# Fitting a minibinder to an archaeal peroxiredoxin

A phenylalanine projects from a helix of this target, an archaeal peroxiredoxin, offering a broad nonpolar face with positively charged side chains nearby. The binder is an 84-residue miniprotein that meets the site with two helices.

Target sequence: MLNVGDKAPDFTLMAYDRSMVTLSEHTGNRIILAFYPAAFTGVCTTEICTFSDSLTKLSESDTIIFGISADNVFANKIFAEQNNIKFPLLCDVERTAIKAYGVDIENFGAPGYVASQRSIFVIEEDGSIGYVWIAENPGIEPKYSEVFDYIKS

Starting binder: HRLSSSSSSSRASRRLMRDLQALIFRMVDNGEDAGTFRKYQDSLLEDLDADGYDPSAKAEARALFDGFLDFLDDNPDARRARHH

Modelled complex:
């Protein structure tokens, strides 16, 4: 189980624009990892749009954001285009990052489909985890003001 | 085609098909229309080549999308039946 103060598990994932993102190459920045269960659901849309609308606040706090789900490049590309999402959505099709962060859930909406619990991790400039929030169920949105207050500190 | 090379490759391909089927159901539940599916079908198939899936997985994905697009064309009310 990951805790505040632990080193963030590294990963390399393809974003929906086919660029490769390796977490450790972004060390030196504060990073929000927004894990979400699946593209094309109402709560995921609200969450990702909320973070996309907040990019100016994130930039003012020298904070970058990656969204992470088990959706493939096709699903995340359509999802981002339809909702005008302005930050990378990373495609964890093998569920490697989802499992490394301990946020995998079985049978999400279909037998055998492994998804991510909705969760927020803030990775500090030194690569350590500074904030953890994991939803008790898929319908619970992040505490956006709490996250934004945290990155201002 | 290869049965013996494919224990892990077959698992990856089966996961892809299950994930694509789940995606299609979510897109229908979210109210996406057949034009959206068709617009991105070729992009999906190109992405499968880029991700290194074998040609049989590409053929299966194409068949899945074509079959579902035909279903939506024949059943326009299915796109409006949403769960909440």
């Amino acid at each position: 189980m990951l805790n505040v103060g632990d080193k963030a598990p590294d990963f390399t994932l393809m974003a929906y624009d086919r660029s490769m993102v390796t977490l450790s190459e972004h060390t030196g920045n504060r990073i929000i990892l927004a894990f979400y269960p699946a593209a094309f659901t109402g709560v995921c849309t609200t969450e990702i749009c909320t973070f996309s609308d907040s990019l100016t606040k994130l930039s003012e706090s020298d904070t970058i954001i990656f969204g992470i789900s088990a959706d493939n490049v096709f699903a995340n590309k359509i999802f981002a285009e339809q909702n005008n999402i302005k930050f990378p959505l990373l495609c964890d099709v093998e569920r490697t990052a989802i499992k490394a962060y301990g946020v995998d859930i079985e049978n999400f909406g279909a037998p055998g489909y492994v998804a991510s619990q909705r969760s927020i991790f803030v990775i500090e400039e030194d690569g350590s985890i500074g904030y953890v929030w994991i939803a008790e169920n898929p319908g619970i949105e992040p505490k956006y003001s709490e996250v934004f207050d945290y990155i201002k500190s | 085609h290869r049965l013996s090379s494919s224990s892990s490759s077959s698992r990856a391909s089966r996961r892809l098909m299950r994930d694509l089927q789940a995606l299609i159901f979510r897109m229908v539940d979210n109210g996406e229309d057949a034009g959206t599916f068709r617009k991105y079908q070729d992009s999906l198939l190109e992405d499968l080549d880029a991700d290194g899936y074998d040609p049989s997985a590409k053929a299966e994905a194409r068949a899945l999308f074509d079959g579902f697009l035909d279903f939506l064309d024949d059943n326009p009310d299915a796109r409006r039946a949403r769960h909440h």

All structures and binding effects here are computed, and none has been tested by experiment.

That phenylalanine is target F74, which initially meets Y40 and L44 on binder helix 2. Binder D47 and D51 pair with target R18, while helix 1 lies across target F40, A75 and Y113. Both chains have an R18, so ownership matters. Each candidate is built on and compared with the reference, the best design up to that point.

## A22→L

With A22→L, the binder is predicted to grip the target better. On helix 1, alanine touches only target Y113, whereas leucine also reaches A110, plausibly covering more nonpolar surface.

Other contacts shift too. Binder R15 pairs with target E94, binder L16 meets F74, and binder D47 trades target R18 for K77, while binder D19 loses R95 and Y113. This candidate becomes the reference.

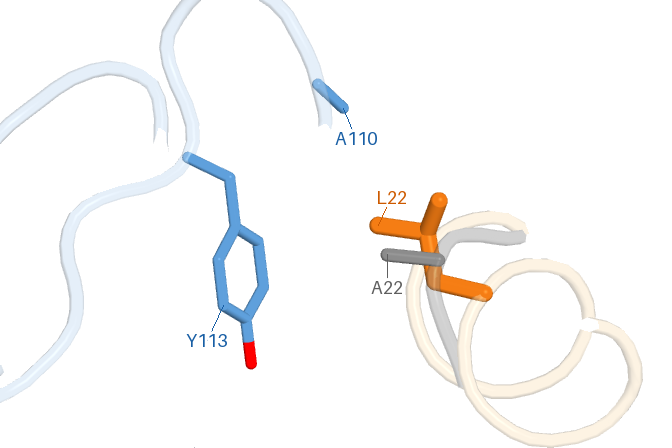
A22→L beside target A110 and Y113, with the old side chain gray, the new one orange and target residues blue. Each close-up shows one of several predicted models, with close polar atoms joined by dashes; the text goes by what most predictions agree on, which may be fewer bonds.

## L23→V

My read of the model for L23→V is a probable gain in affinity. Leucine on helix 1 touches target F40, A75 and I78, and valine keeps only A75. However, binder N30 gains a hydrogen bond to the target G42 backbone, and binder Y40 reaches A75. A smaller side chain may let its neighbors settle closer. The swap is kept.

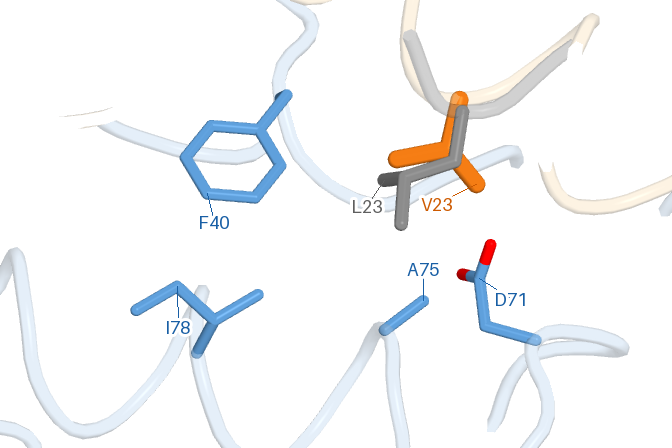
L23→V with target F40, D71, A75 and I78.

## V23→T, G35→D and L48→M

The candidate with V23→T, G35→D and L48→M is seemingly a stronger binder in the model. Threonine, a polar counterpart of valine, only grazes target F40, D71 and A75. On helix 2, position 35 has no lasting target contact before or after, and M48 merely brushes the F74 ring that leucine rested against. Binder R26 also loses its hydrogen bond to the target A39 backbone.

These contacts do not explain the gain, and no single swap can be credited. All three carry forward.

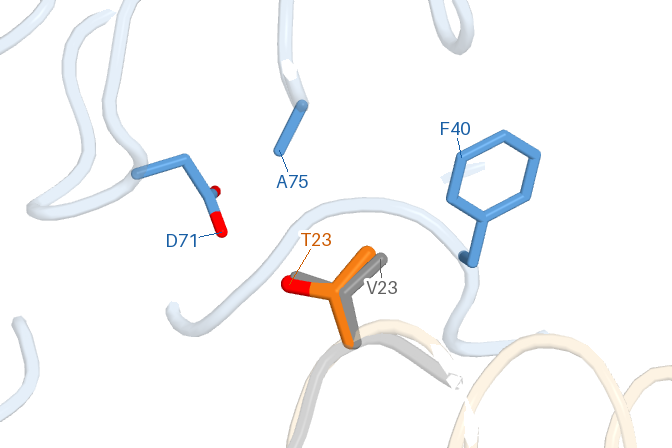
V23→T with target F40, D71 and A75.

## R15→F, L22→F and L44→W

Carrying R15→F, L22→F and L44→W, the binder falls far short of the reference in predicted binding. No reliable placement on the target emerges. In the reference, R15 touches target V93 and pairs with E94, L22 covers A110 and Y113, and L44 rests on F74. Losing the charge pair or crowding the interface with rings could each be responsible. The reference stays.

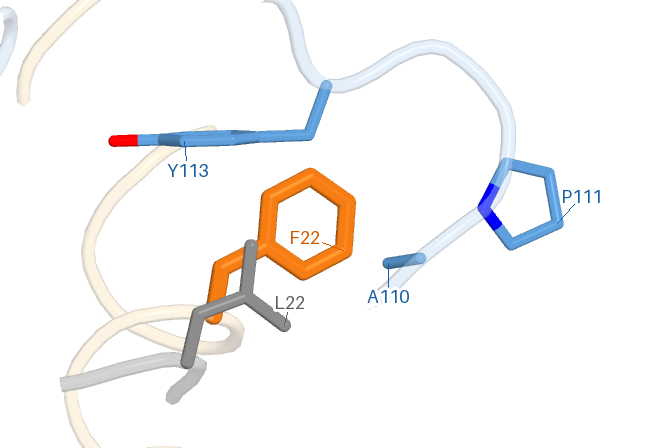
L22→F with target A110, P111 and Y113.

## L22→Y, L44→F and D51→I

With L22→Y, L44→F and D51→I, computed target engagement is sharply reduced. Again the binder has no dependable pose. Isoleucine cannot keep the salt bridge from position 51 to target R18, and, as in the previous candidate, rings replace leucines at 22 and 44. That repetition suggests limited room, though neither position is isolated. None of these swaps is kept.

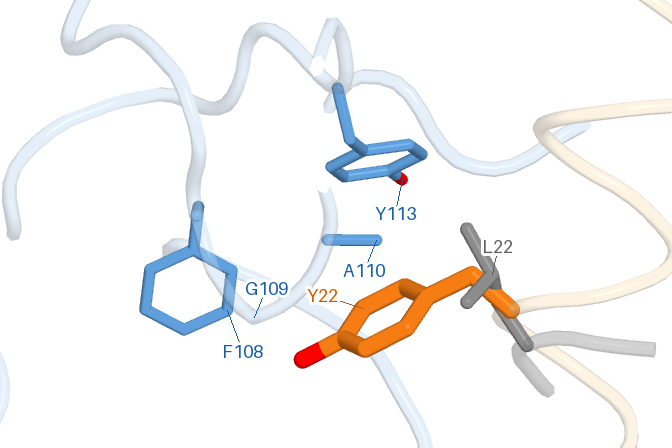
L22→Y with target F108, G109, A110 and Y113.

## S43→E

Introduced on helix 2, S43→E is a large predicted setback for binding. Serine hardly reaches target K77. Glutamate forms a salt bridge with it but also comes close to target E81, and repulsion there may outweigh the new pair. Binder T23 gains contact with target F40, without rescuing the candidate. Serine stays.

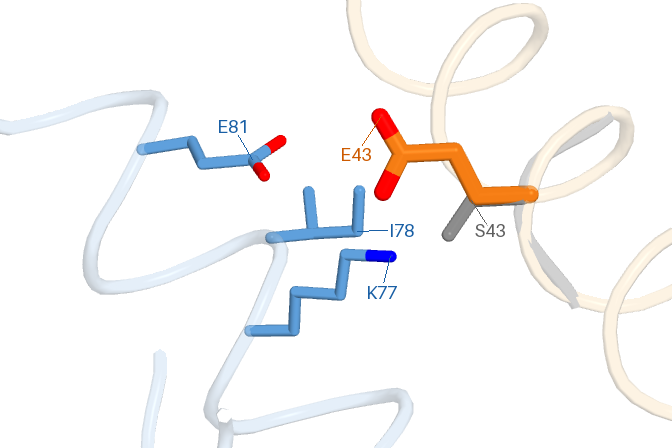
S43→E with target K77, I78 and E81.

## D51→M

With D51→M, the modeled binder grips the target about the same. On helix 2, aspartate's salt bridge to target R18 gives way to methionine lying against that arginine and F74. Binder T23 also settles on target A75, and binder M48 on F74. Nonpolar contact appears to compensate for the lost charge pair. The reference is unchanged.

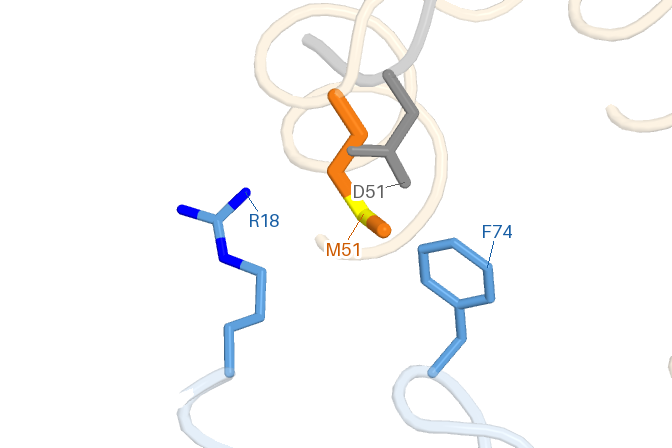
D51→M with target R18 and F74.

## E32→N

For E32→N, I read the prediction as a probable large loss in affinity. From the loop between the binder helices, glutamate leans on target F40, which the shorter asparagine scarcely reaches. Binder R26 also loses target T41. Reach may matter here, although these modest changes hardly account for so large a drop. The swap is discarded.

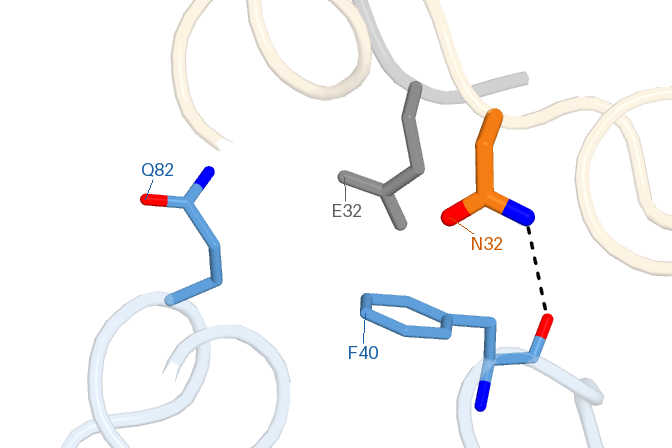
E32→N with target F40 and Q82.

## E32→M and D47→E

Modeled with the target, the E32→M and D47→E candidate looks like a much weaker binder. Methionine keeps target F40 and adds Q82. On helix 2, E47 retains target R18 and F74 but loses aspartate's salt bridge to K77.

Binder L16 also leaves F74, while binder D19 regains R95 and Y113, and binder R18 hydrogen-bonds to the target G112 backbone. The lost K77 pair is a plausible cost, but the two swaps cannot be separated. Neither is kept.

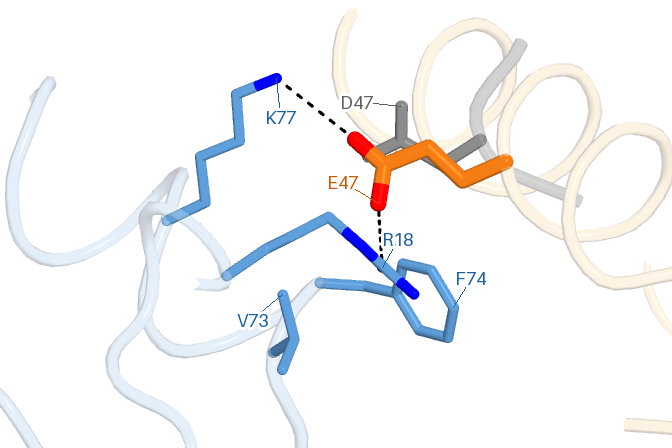
D47→E with target R18, V73, F74 and K77.

## L44→M

The binder carrying L44→M outperforms the reference in predicted binding. Both side chains rest on target F74 from helix 2, and binder M48 now sits against that ring too. Methionine is unbranched and flexible, so it may fit around the ring while leaving room for its neighbor one turn away. This is the new reference.

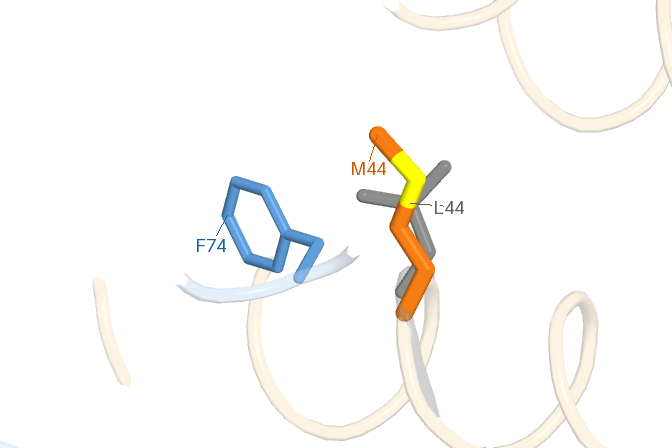
L44→M with target F74.

## D47→H and D51→N

The computed effect of D47→H with D51→N is greatly reduced engagement. The model cannot place this binder with confidence. In the reference, both aspartates pair with target R18, and D47 also holds K77 and touches F74. Since methionine is tolerated at 51, suspicion falls on losing D47 or on removing both charges together. The pair is dropped.

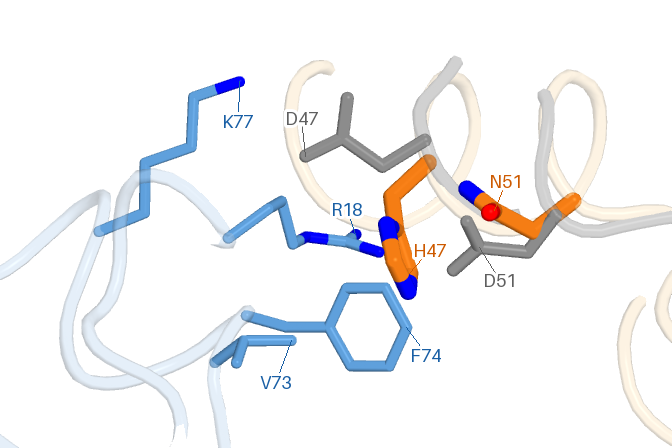
D47→H and D51→N laid onto the earlier design's pose, with target R18, V73, F74 and K77.

## D51→E

D51→E is a predicted setback for binding. Glutamate preserves the salt bridge to target R18 and adds packing against it. Binder R18 gains a hydrogen bond to the target P111 backbone and moves away from the like-charged R95. These changes look favorable, so the contacts leave the loss unexplained. The reference keeps aspartate.

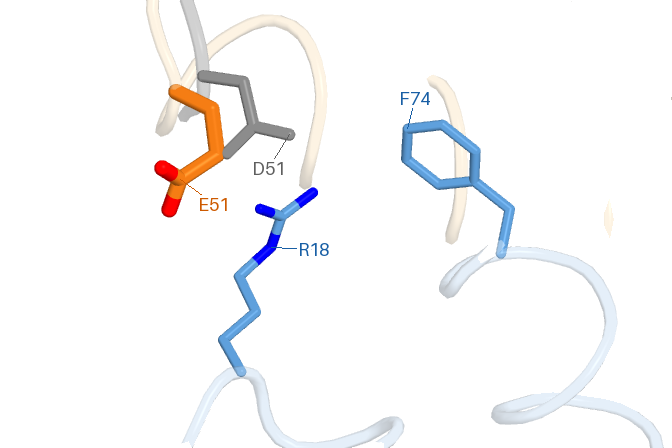
D51→E with target R18 and F74.

## N30→Y, E32→I and Y40→F

With N30→Y, E32→I and Y40→F, the predicted grip is about the same. At the end of helix 1, tyrosine gives up asparagine's hydrogen bonds to the backbone of target F40 and G42, and lies across F40, T41 and G42. I32 keeps target F40, and the binder's new F40 retains F74, A75 and I78.

Elsewhere, binder L16 meets target N72, binder D19 pairs with R95, and binder R18 moves from R95 to the P111 backbone. Gains and losses may cancel, but an acid at 32 appears dispensable in this combination. The reference stays.

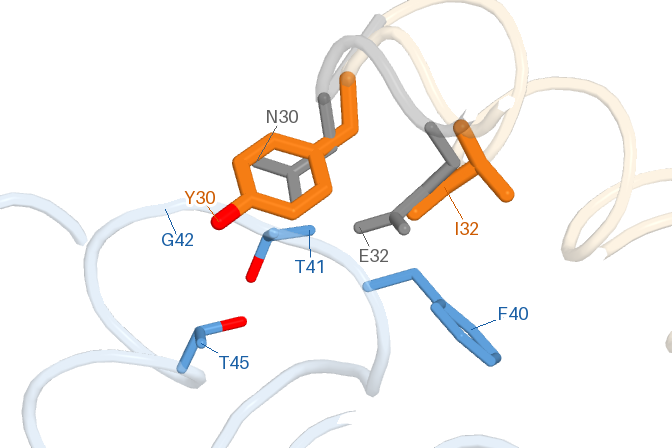
N30→Y and E32→I with target F40, T41, G42 and T45.

## L3→I

My read of the computed result for L3→I is probably no real difference in affinity. The position lies in the binder's N-terminal loop, where neither side chain makes lasting contact with the target. Leucine remains.

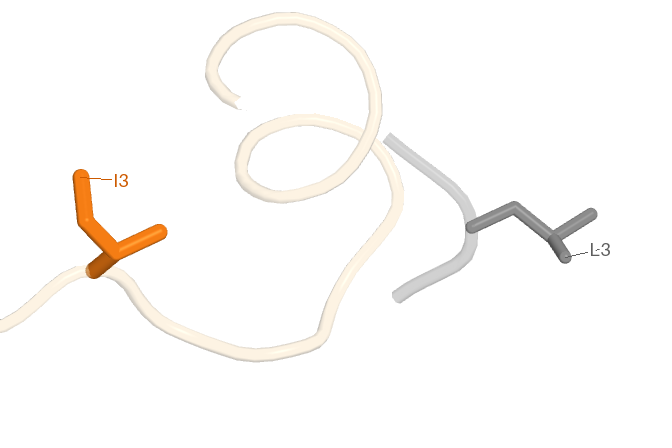
L3→I, with the old binder laid onto the new pose and no target residue near enough to draw.

## Y40→F and D51→M

In the modeled complex, the Y40→F and D51→M candidate is seemingly a stronger binder. Binder F40 keeps target F74, A75 and I78 without tyrosine's hydroxyl. M51 exchanges the salt bridge for contact with target M14, R18, V73 and F74. Binder L16 gains target N72 and binder D19 gains R95 and Y113, while binder N30 loses its hydrogen bond to G42.

D51→M alone was neutral before M44 arrived, and Y40→F was part of a neutral trio. The gain may therefore depend on these side chains forming a nonpolar surface together around F74. Both swaps carry forward.

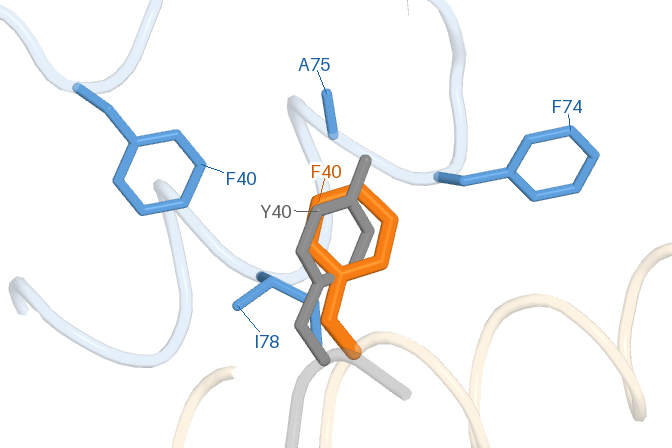
Binder Y40→F with target F40, F74, A75 and I78.

## S6→R, K39→Y and A50→E

Carrying S6→R, K39→Y and A50→E, the binder matches the reference in predicted binding. Loop position 6 stays clear of the target. On helix 2, lysine only skims target I78 and Q82, whereas Y39 rests on I78 and hydrogen-bonds to E81. E50 turns alanine's glancing contact with target R18 into packing and a salt bridge.

Binder F40 also meets target F40, and binder S43 hydrogen-bonds to K77. The new polar contacts may only repay the cost of shedding water. The swaps are not retained.

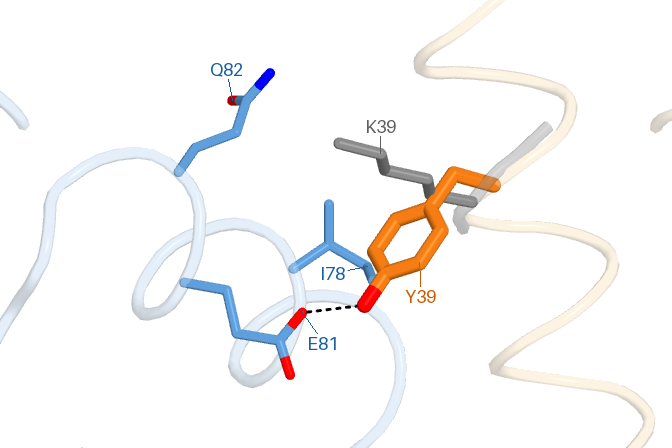
K39→Y with target I78, E81 and Q82.

## S6→R and N30→M

With S6→R and N30→M, modeled engagement is comparable to the reference. R6 again makes no steady target contact. Methionine extends asparagine's contact with target F40 to T41 and G42, and binder R26 also reaches F40. As in the Y30 candidate, covering more of this loop brings no evident benefit. The reference stands.

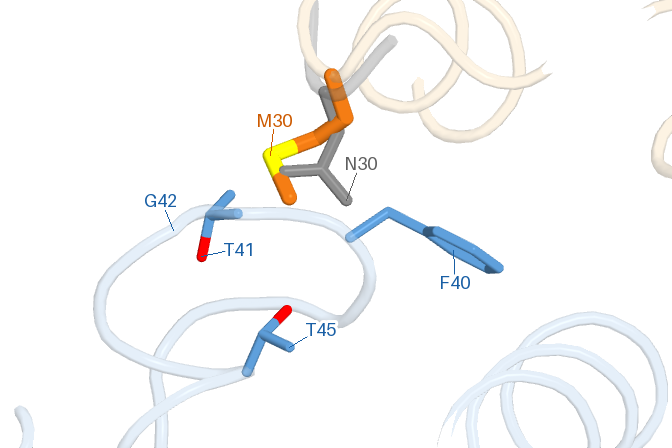
N30→M with target F40, T41, G42 and T45.

## The resulting design

The best design is the candidate that added Y40→F and D51→M. It also carries A22→L, L23→T (through valine), G35→D, L44→M and L48→M. Its interface is modeled with confidence, and its predicted binding is far better than the starting binder's.

Final binder: HRLSSSSSSSRASRRLMRDLQLTIFRMVDNGEDADTFRKFQDSMLEDMDAMGYDPSAKAEARALFDGFLDFLDDNPDARRARHH

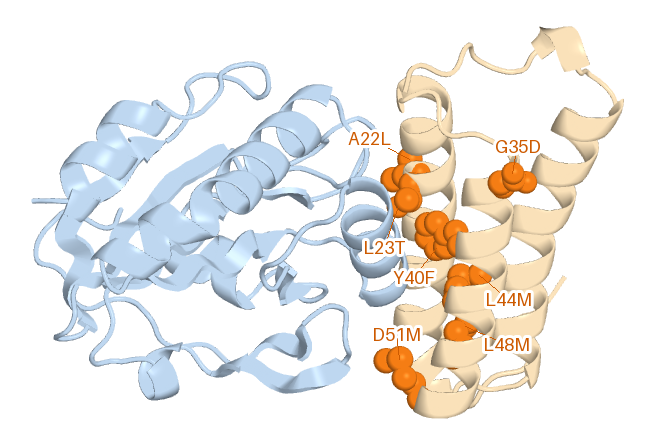
The whole final complex, with the target pale blue, the binder pale orange and side chains that differ from the start as orange spheres.

## What this target wants

The predictions favor a nonpolar, largely flexible surface around target F74. Binder F40, M44, M48 and M51 supply it, supported by L16 and Y53. On helix 1, they favor leucine at 22 against target A110 and Y113, and a small side chain such as valine or threonine at 23. Binder T23, M27, N30 and E32 gather around target F40, with R26 covering nearby A38, T41 and Y113. Position 32 seems to need enough reach or bulk to meet that ring.

The favored design pairs binder D47 with target K77, binder R15 with E94, and binder D19 with R95. Aspartate at 47 looks worth preserving, since both candidates that replace it, each alongside another swap, fare much worse. Position 51 can give up its charge for methionine's packing.

The models argue against glutamate at 43 near target E81, glutamate at 51, asparagine at 32, and combinations that put aromatic rings at both 22 and 44. Extra contacts from 30, 39 and 50 bring no predicted gain in the combinations tried, so a new contact is best judged by how the whole interface fares.